# A nanobody on the helical face of a PIN-family protein

The starting design is a 115-residue nanobody that sits across two helical stretches of its target, a putative PIN-family toxin from a toxin-antitoxin system of an unclassified Thermococcus. The structures described here are predicted, and every change in binding is a computational model's assessment of them rather than a measurement.

Target sequence: MPKLKVVLDTSILISALKSRDVKRSPSWKILSLLSEDKLVNYGSKETIEEMKETLAIVGLLVGKPEKAKAIYHLVLNHTKRVSPRVQFEEDRELVKLVGHADDLTSSPP

Starting nanobody: QLQLVESGGGLVQAGGSMRLSCAASRNVDYDIIGWHRQAPGKQRELVAKIWIEILNYADSVKGRFTISRDNTKNTVYLQMNSLKVEDTAVYYCAATRLYPPRTYWGQGTQVTVSS

In silico complex, binder last:
Amino acid sequence: MPKLKVVLDTSILISALKSRDVKRSPSWKILSLLSEDKLVNYGSKETIEEMKETLAIVGLLVGKPEKAKAIYHLVLNHTKRVSPRVQFEEDRELVKLVGHADDLTSSPP
Amino acid sequence: QLQLVESGGGLVQAGGSMRLSCAASRNVDYDIIGWHRQAPGKQRELVAKIWIEILNYADSVKGRFTISRDNTKNTVYLQMNSLKVEDTAVYYCAATRLYPPRTYWGQGTQVTVSS
């Protein structure tokens, strides 16, 4: 079966980093699928760098910098880099995944 | 360089149990650690893997095999229960570093299950 093509929001990765219940965490289930090579993530150079910076900062704030680094590198190793135009043209089947509503409680943009 | 040394293999009767160990020469807490096996004339297949707190098993071993780790010893274990003759294989430990991406393999340990 072909891999599911996704666009992971950084909030999913932050949720995984902060989660204390791996077995019940949707974010950890997504990372498990990445580790099984069942998903391919798509991102631009800019979104990949934002993800790196955000995970590094939050990892330090929550006292888990090595876990944050491991999450980032797992995602990077399963990410194809695209420009926004190329991504639009190739993958109408892309699925954008975001974290839980509680992980999205703060604002915007 | 990462070195992996498997131990614990040998001969066991069907229905029996065996525990494999994979000792790493350095910290592997954040690497993907897997047990693979290769029976004669077959392709190497993943049996179980562990990454941080995520555990995955091949369907053929679910409920019978358990992967675990002792981070104080840089060692990963495979507990094999209810062994079947078809579990006979050379079992390899593999560690996949995520940065830079690279997989390291142990030498393998033979597990033979007799009926």

Numbering is sequential along each chain and follows no antibody scheme. In the nanobody's CDR2, Trp51, Ile52 and Ile54 gather around target Trp28, while Glu53 forms a salt bridge with target Lys67. Binder Lys49 and Asn56 make hydrogen bonds along a polar edge formed by target Ser32, Ser35 and Glu36. Tyr30 of CDR1 lies against the helix bearing target Ala70, and CDR3 meets it farther along, at target His73, Leu74 and Asn77.

Each mutant is compared with the template, meaning the best design so far.

## The polar edge and CDR3

K49Y/P101N is predicted to bind more weakly than the starting design. In the template, binder Lys49 hydrogen-bonds to the backbone of target Ser35 and lies against Glu36, while binder Pro101 rests on target Asn77. The edits remove a positive charge beside an acid and a ring that restrains the loop. Either could matter, but the mutant cannot be placed reliably on the target.

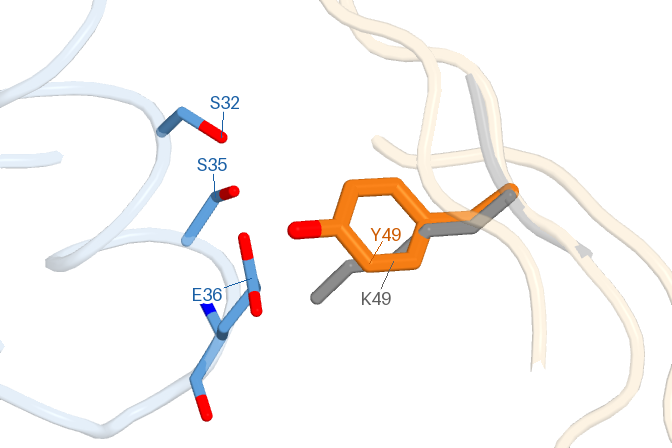
K49Y, laid onto the template's pose near target Ser32, Ser35 and Glu36, with the old side chain gray, the new one orange and target residues blue. Throughout, dashed lines are the polar contacts of just the one model drawn; the text counts only contacts that most of the models share.

I54V/L98N scores below the template. Binder Ile54 normally covers target Trp28, Leu31 and Ser32, and binder Leu98 touches target Leu74 while its backbone bonds to Asn77. The new contacts are uncertain, but shortening one side chain and making the other polar plausibly reduces nonpolar packing on both helices.

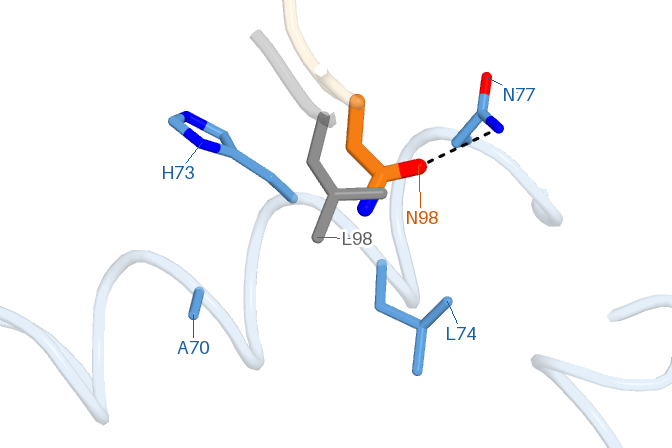
L98N beside target Ala70, His73, Leu74 and Asn77.

## CDR1 and the nonpolar center

The single edit I32D comes out behind in the prediction. Binder Ile32 only grazes target Leu74, so lost contact explains little, and the mutant has no dependable pose. A carboxylate may be costly near this nonpolar surface, or the isoleucine may help support the nanobody's own loops.

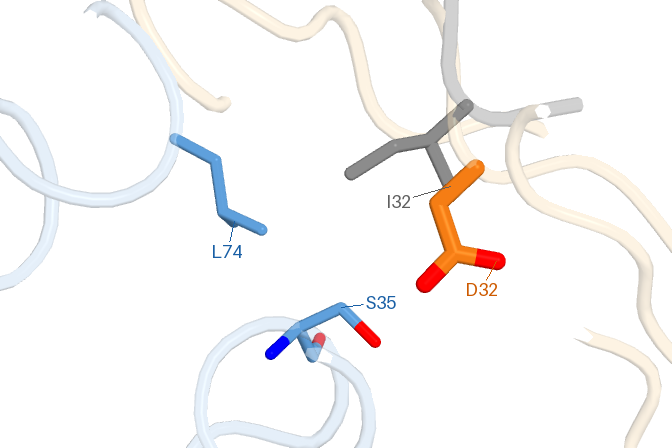
I32D with target Ser35 and Leu74.

With Y30R/W51Y, the nanobody is predicted to bind worse. The template's Tyr30 lies along target Glu66, Lys67 and Ala70, and its Trp51 spans target Trp28, Leu31, Ala70, Ile71 and Leu74. Arginine would bring positive charge near a lysine, and tyrosine a hydroxyl into nonpolar surroundings. The mutant's placement is unresolved, and the two effects cannot be separated.

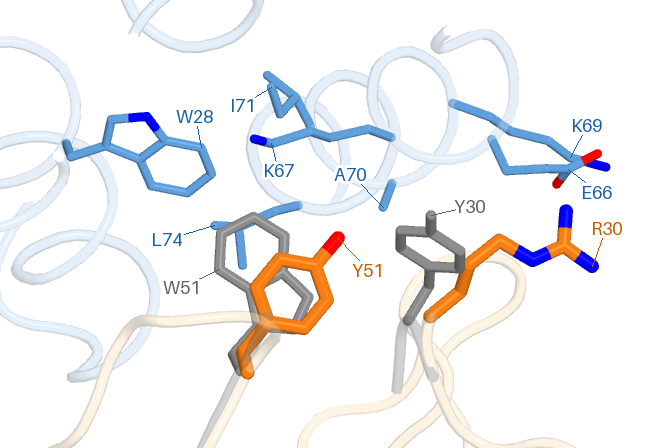
Y30R/W51Y superimposed on the template's pose, with target Trp28, Glu66, Lys67, Ala70 and Leu74.

## CDR2 and its neighboring loops

I54Y scores below the template. No convincing pose shows what replaces the contacts of binder Ile54 with target Trp28, Leu31 and Ser32. Since this edit stands alone, the loss belongs to position 54, where a long, flat ring probably fits less well than a compact, branched side chain.

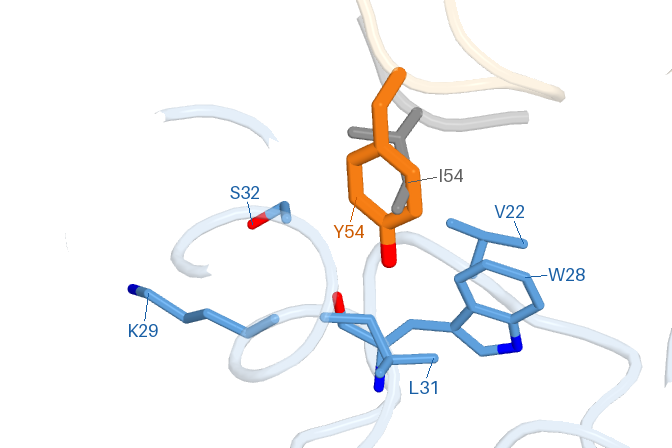
I54Y among target Val22, Trp28, Lys29, Leu31 and Ser32.

The prediction puts E53L/N56Y behind the template. Binder Glu53 ordinarily touches target Val22 and pairs with Lys67, while binder Asn56 hydrogen-bonds to target Ser32 and Glu36. Leucine cannot form the salt bridge, and tyrosine carries its polar group much farther out than asparagine does. Lost polar pairing is a reasonable explanation, although the new geometry is uncertain.

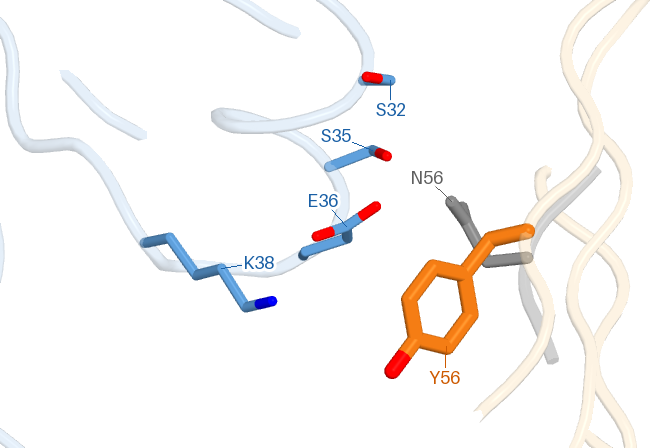
N56Y near target Ser32, Ser35, Glu36 and Lys38.

Y99T, in CDR3, is predicted to bind more weakly. The ring of binder Tyr99 leans on target His73 in the template. Threonine keeps a hydroxyl but has neither the reach nor the broad face of the ring, which suggests that those features matter here. No reliable pose confirms this.

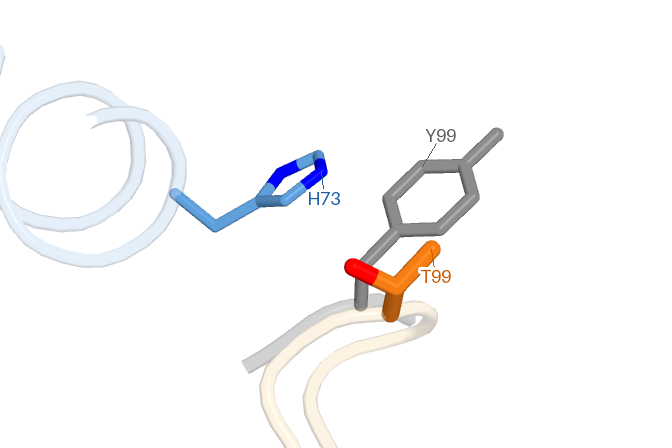
Y99T overlaid on the template's pose beside target His73.

I52L is predicted to bind more tightly and becomes the template. Binder Ile52 touches target Trp28 and Lys67, whereas Leu52 in this model touches only Trp28. The neighboring binder Trp51 also loses its contact with that tryptophan. The contacts therefore do not explain the gain. Moving the side-chain branch one carbon away from the backbone may let the loop settle more comfortably.

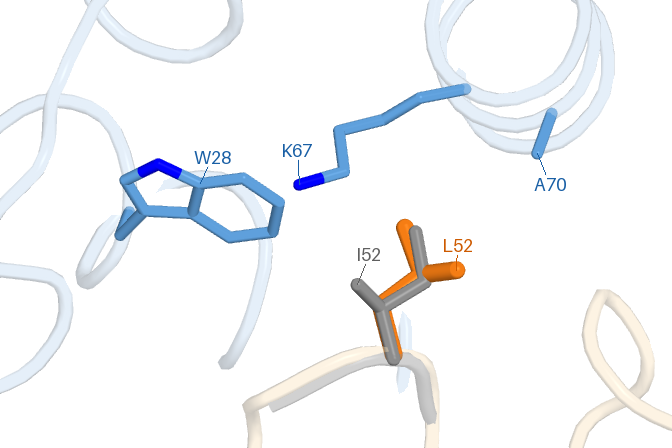
I52L with target Trp28, Lys67 and Ala70.

## The surface between target Trp28 and Leu74

On the template carrying Leu52, Y30R/W51R is predicted to bind far worse. Binder Trp51 here covers target Ala70, Ile71 and Leu74, with binder Tyr30 alongside at target Glu66, Lys67 and Ala70. The mutant cannot be positioned with confidence. Exchanging both rings for charged side chains probably sacrifices packing, and the nonpolar patch offers arginine little in return for shedding water.

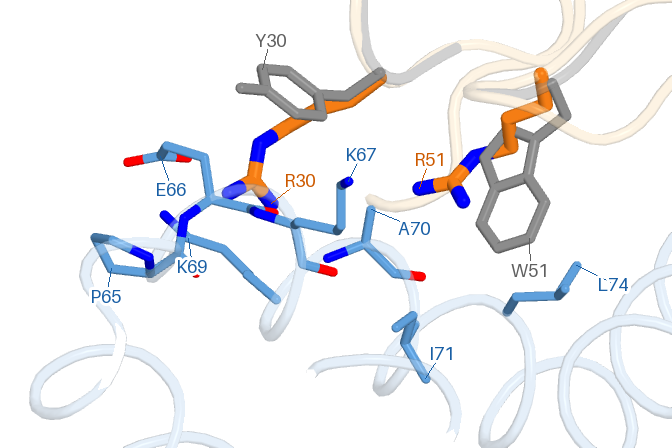
Y30R/W51R laid onto the template's pose near target Glu66, Lys67, Ala70, Ile71 and Leu74.

I33V/W51F scores above the template, and both edits are carried forward. Binder Phe51 keeps target Ala70 and Leu74 but gives up Ile71, while binder Leu98 gains a contact with target Ala70. A smaller, wholly nonpolar ring may leave room for CDR3 to close in. Binder position 33 has no persistent target contact before or after, although an indirect contribution from it remains possible.

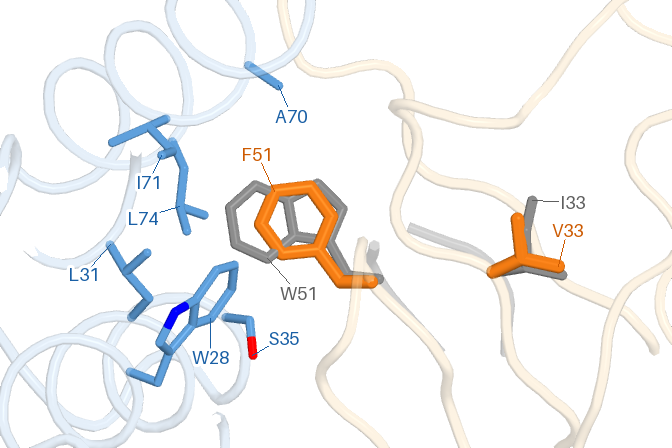
I33V/W51F with target Trp28, Leu31, Ser35, Ala70, Ile71 and Leu74.

I32F/L52V comes out far behind in the prediction. In the current template, binder Ile32 touches target Ser35, and binder Leu52 reaches both target Trp28 and Lys67. Phenylalanine may crowd the first site, while valine shortens the side chain at the second and restores a branch next to the backbone. The mutant's pose is unclear, and neither edit can be singled out.

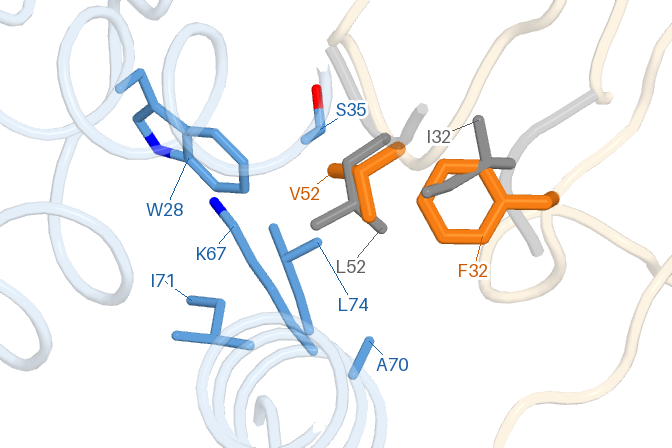
I32F/L52V near target Trp28, Ser35, Lys67 and Leu74.

L52Y on its own scores far below the template. It replaces the leucine lying against target Trp28 and Lys67, and no trustworthy arrangement emerges for the larger ring. Because leucine also outscores its isomer isoleucine, binder position 52 appears to select for a particular shape more than for bulk.

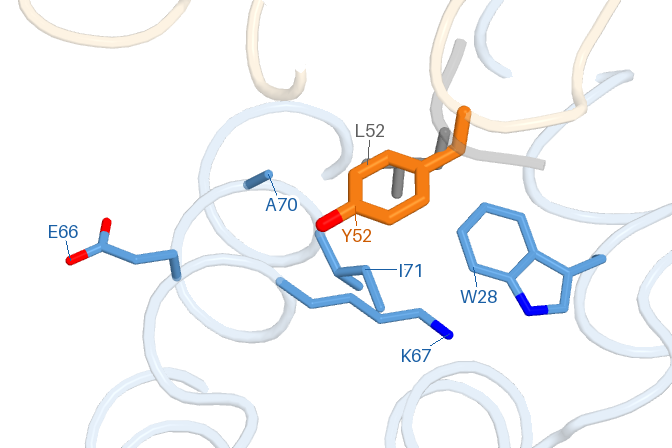
L52Y among target Trp28, Glu66, Lys67, Ala70 and Ile71.

## Along target Ser32, Ser35 and Glu36

D29E/K49S is predicted to bind better, and the pair joins the template. Binder Lys49 lies against target Ser35 and hydrogen-bonds to its backbone and side chain, whereas Ser49 makes no lasting target contact. Neither aspartate nor glutamate at binder position 29 makes one either. The contacts thus leave the gain unexplained. Immobilizing and partly desolvating a lysine may cost more than its bonds return, but D29E could also contribute.

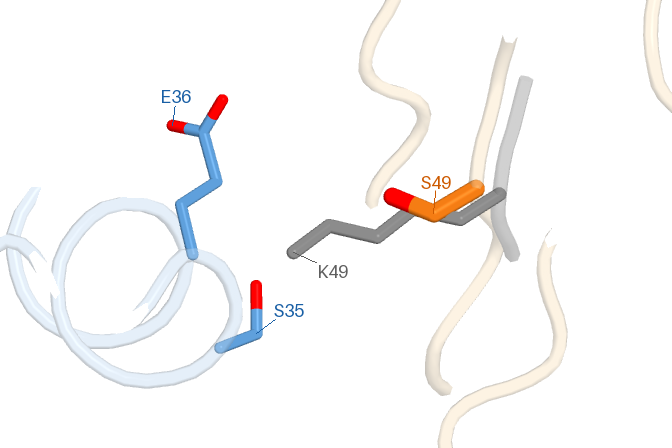
K49S beside target Ser35 and Glu36.

Against this template, I54Y/L98T is predicted to bind much more weakly. Binder Ile54 still sits on target Trp28, Leu31 and Ser32, and binder Leu98 covers target Ala70 and Leu74 with a backbone bond to Asn77. The mutant's contacts cannot be assigned. Tyrosine is already unfavorable in the starting design, and the short, polar threonine may add a loss of packing.

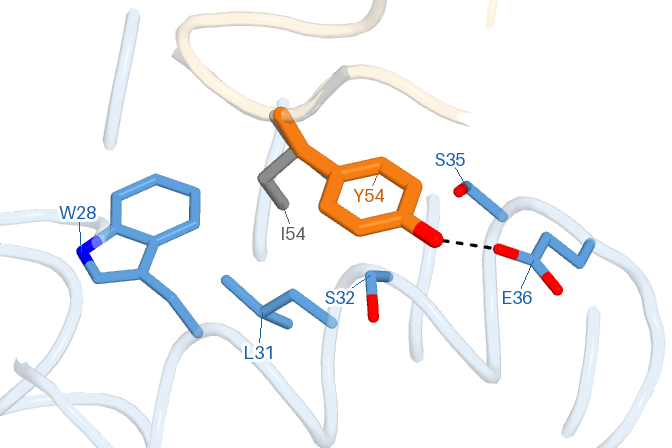
I54Y with target Trp28, Leu31, Ser32, Ser35 and Glu36.

F51R/N56L falls far behind in the prediction. The template matches its Phe51 to nonpolar target Ala70 and Leu74, and its Asn56 bonds to target Ser32 while touching Glu36. Although no firm pose is available, the edits appear to upset both matches, putting charge on the nonpolar patch and a hydrocarbon in place of a hydrogen-bonding amide.

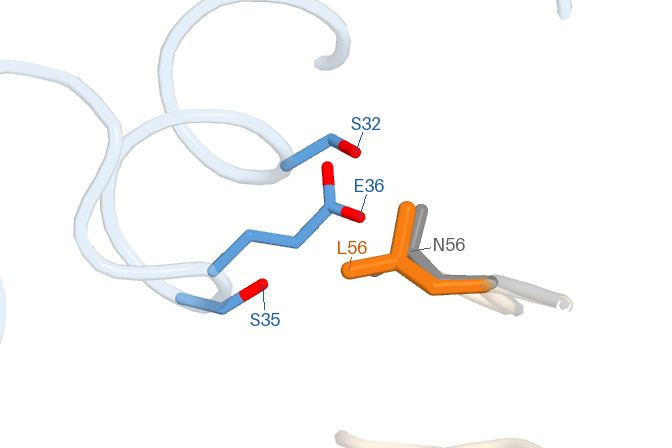
N56L superimposed on the template's pose near target Ser32, Ser35 and Glu36.

I54L/N56Y scores far below the template. Binder Leu54 touches the same target residues as the isoleucine: Trp28, Leu31 and Ser32. Binder Tyr56 stays against target Glu36 but lacks the asparagine's hydrogen bond to target Ser32. That missing bond, or the bulk of the ring, may account for part of the drop.

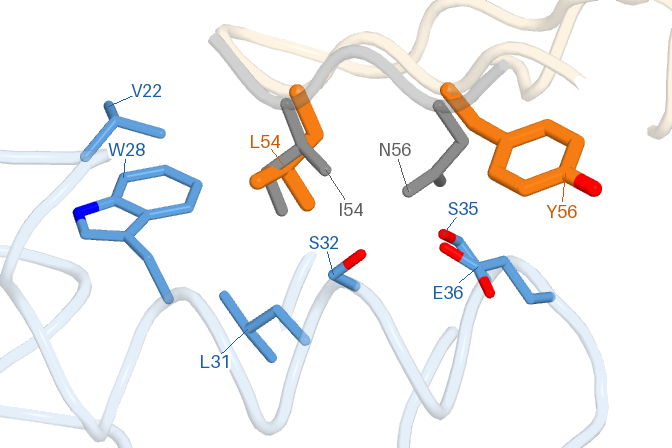
I54L/N56Y with target Trp28, Leu31, Ser32, Ser35 and Glu36.

I54L alone is predicted to bind worse, so the template stands. Leucine again meets target Trp28, Leu31 and Ser32, while binder Glu53 gains contact with target Trp28 and binder Asn56 gains a hydrogen bond to target Glu36. These contacts do not account for the loss, which may reflect a subtler difference in fit. The drop is smaller than for I54L/N56Y, implying that N56Y carries its own cost in that pair.

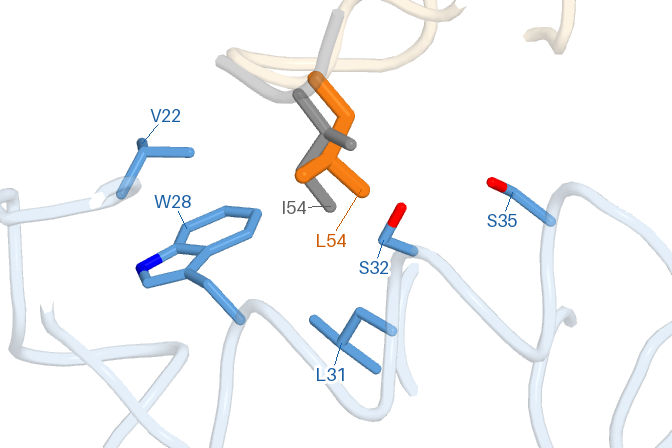
I54L among target Val22, Trp28, Leu31, Ser32 and Ser35.

## The interface as a whole

The best design of the series carries D29E/I33V/K49S/W51F/I52L. It is predicted to bind far better than the starting nanobody, and its interface is modelled with moderate confidence.

Final nanobody: QLQLVESGGGLVQAGGSMRLSCAASRNVEYDIVGWHRQAPGKQRELVASIFLEILNYADSVKGRFTISRDNTKNTVYLQMNSLKVEDTAVYYCAATRLYPPRTYWGQGTQVTVSS

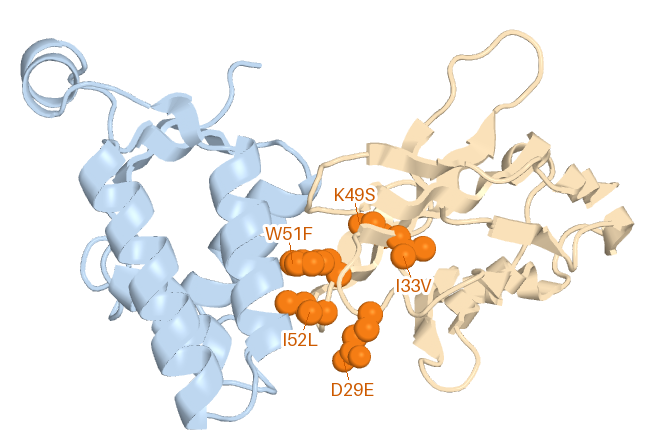
The final complex, with the target pale blue, the nanobody pale orange and the side chains that differ from the start as orange spheres.

The predictions favor a nonpolar center with closely specified shapes. Binder position 52 does best with leucine against target Trp28 and Lys67, and position 54 with isoleucine against target Trp28, Leu31 and Ser32. The two isomers are not interchangeable at either site. Phenylalanine at binder position 51, favored together with Val33, shares target Ala70 and Leu74 with binder Leu98.

Around that center, the favored design keeps its Tyr30 and Tyr99 rings against the target helix and its Ile32 beside target Ser35. Binder Glu53 pairs with target Lys67, binder Asn56 bonds to target Ser32, and binder Pro101 and the Leu98 backbone meet target Asn77. Among these surrounding positions, only Ile32 and Tyr99 are supported by single edits. Binder position 49 need not bond to the target, since serine there scores well alongside Glu29.

The predictions discourage tyrosine at binder positions 52, 54 and 56, aspartate at 32 and threonine at 99. On the less direct evidence of paired edits, they also discourage arginine at 30 and 51 and small polar residues at 98. Overall, they favor well-fitted nonpolar side chains at the center and a short hydrogen-bonding side chain at the polar edge over added bulk or extra contacts.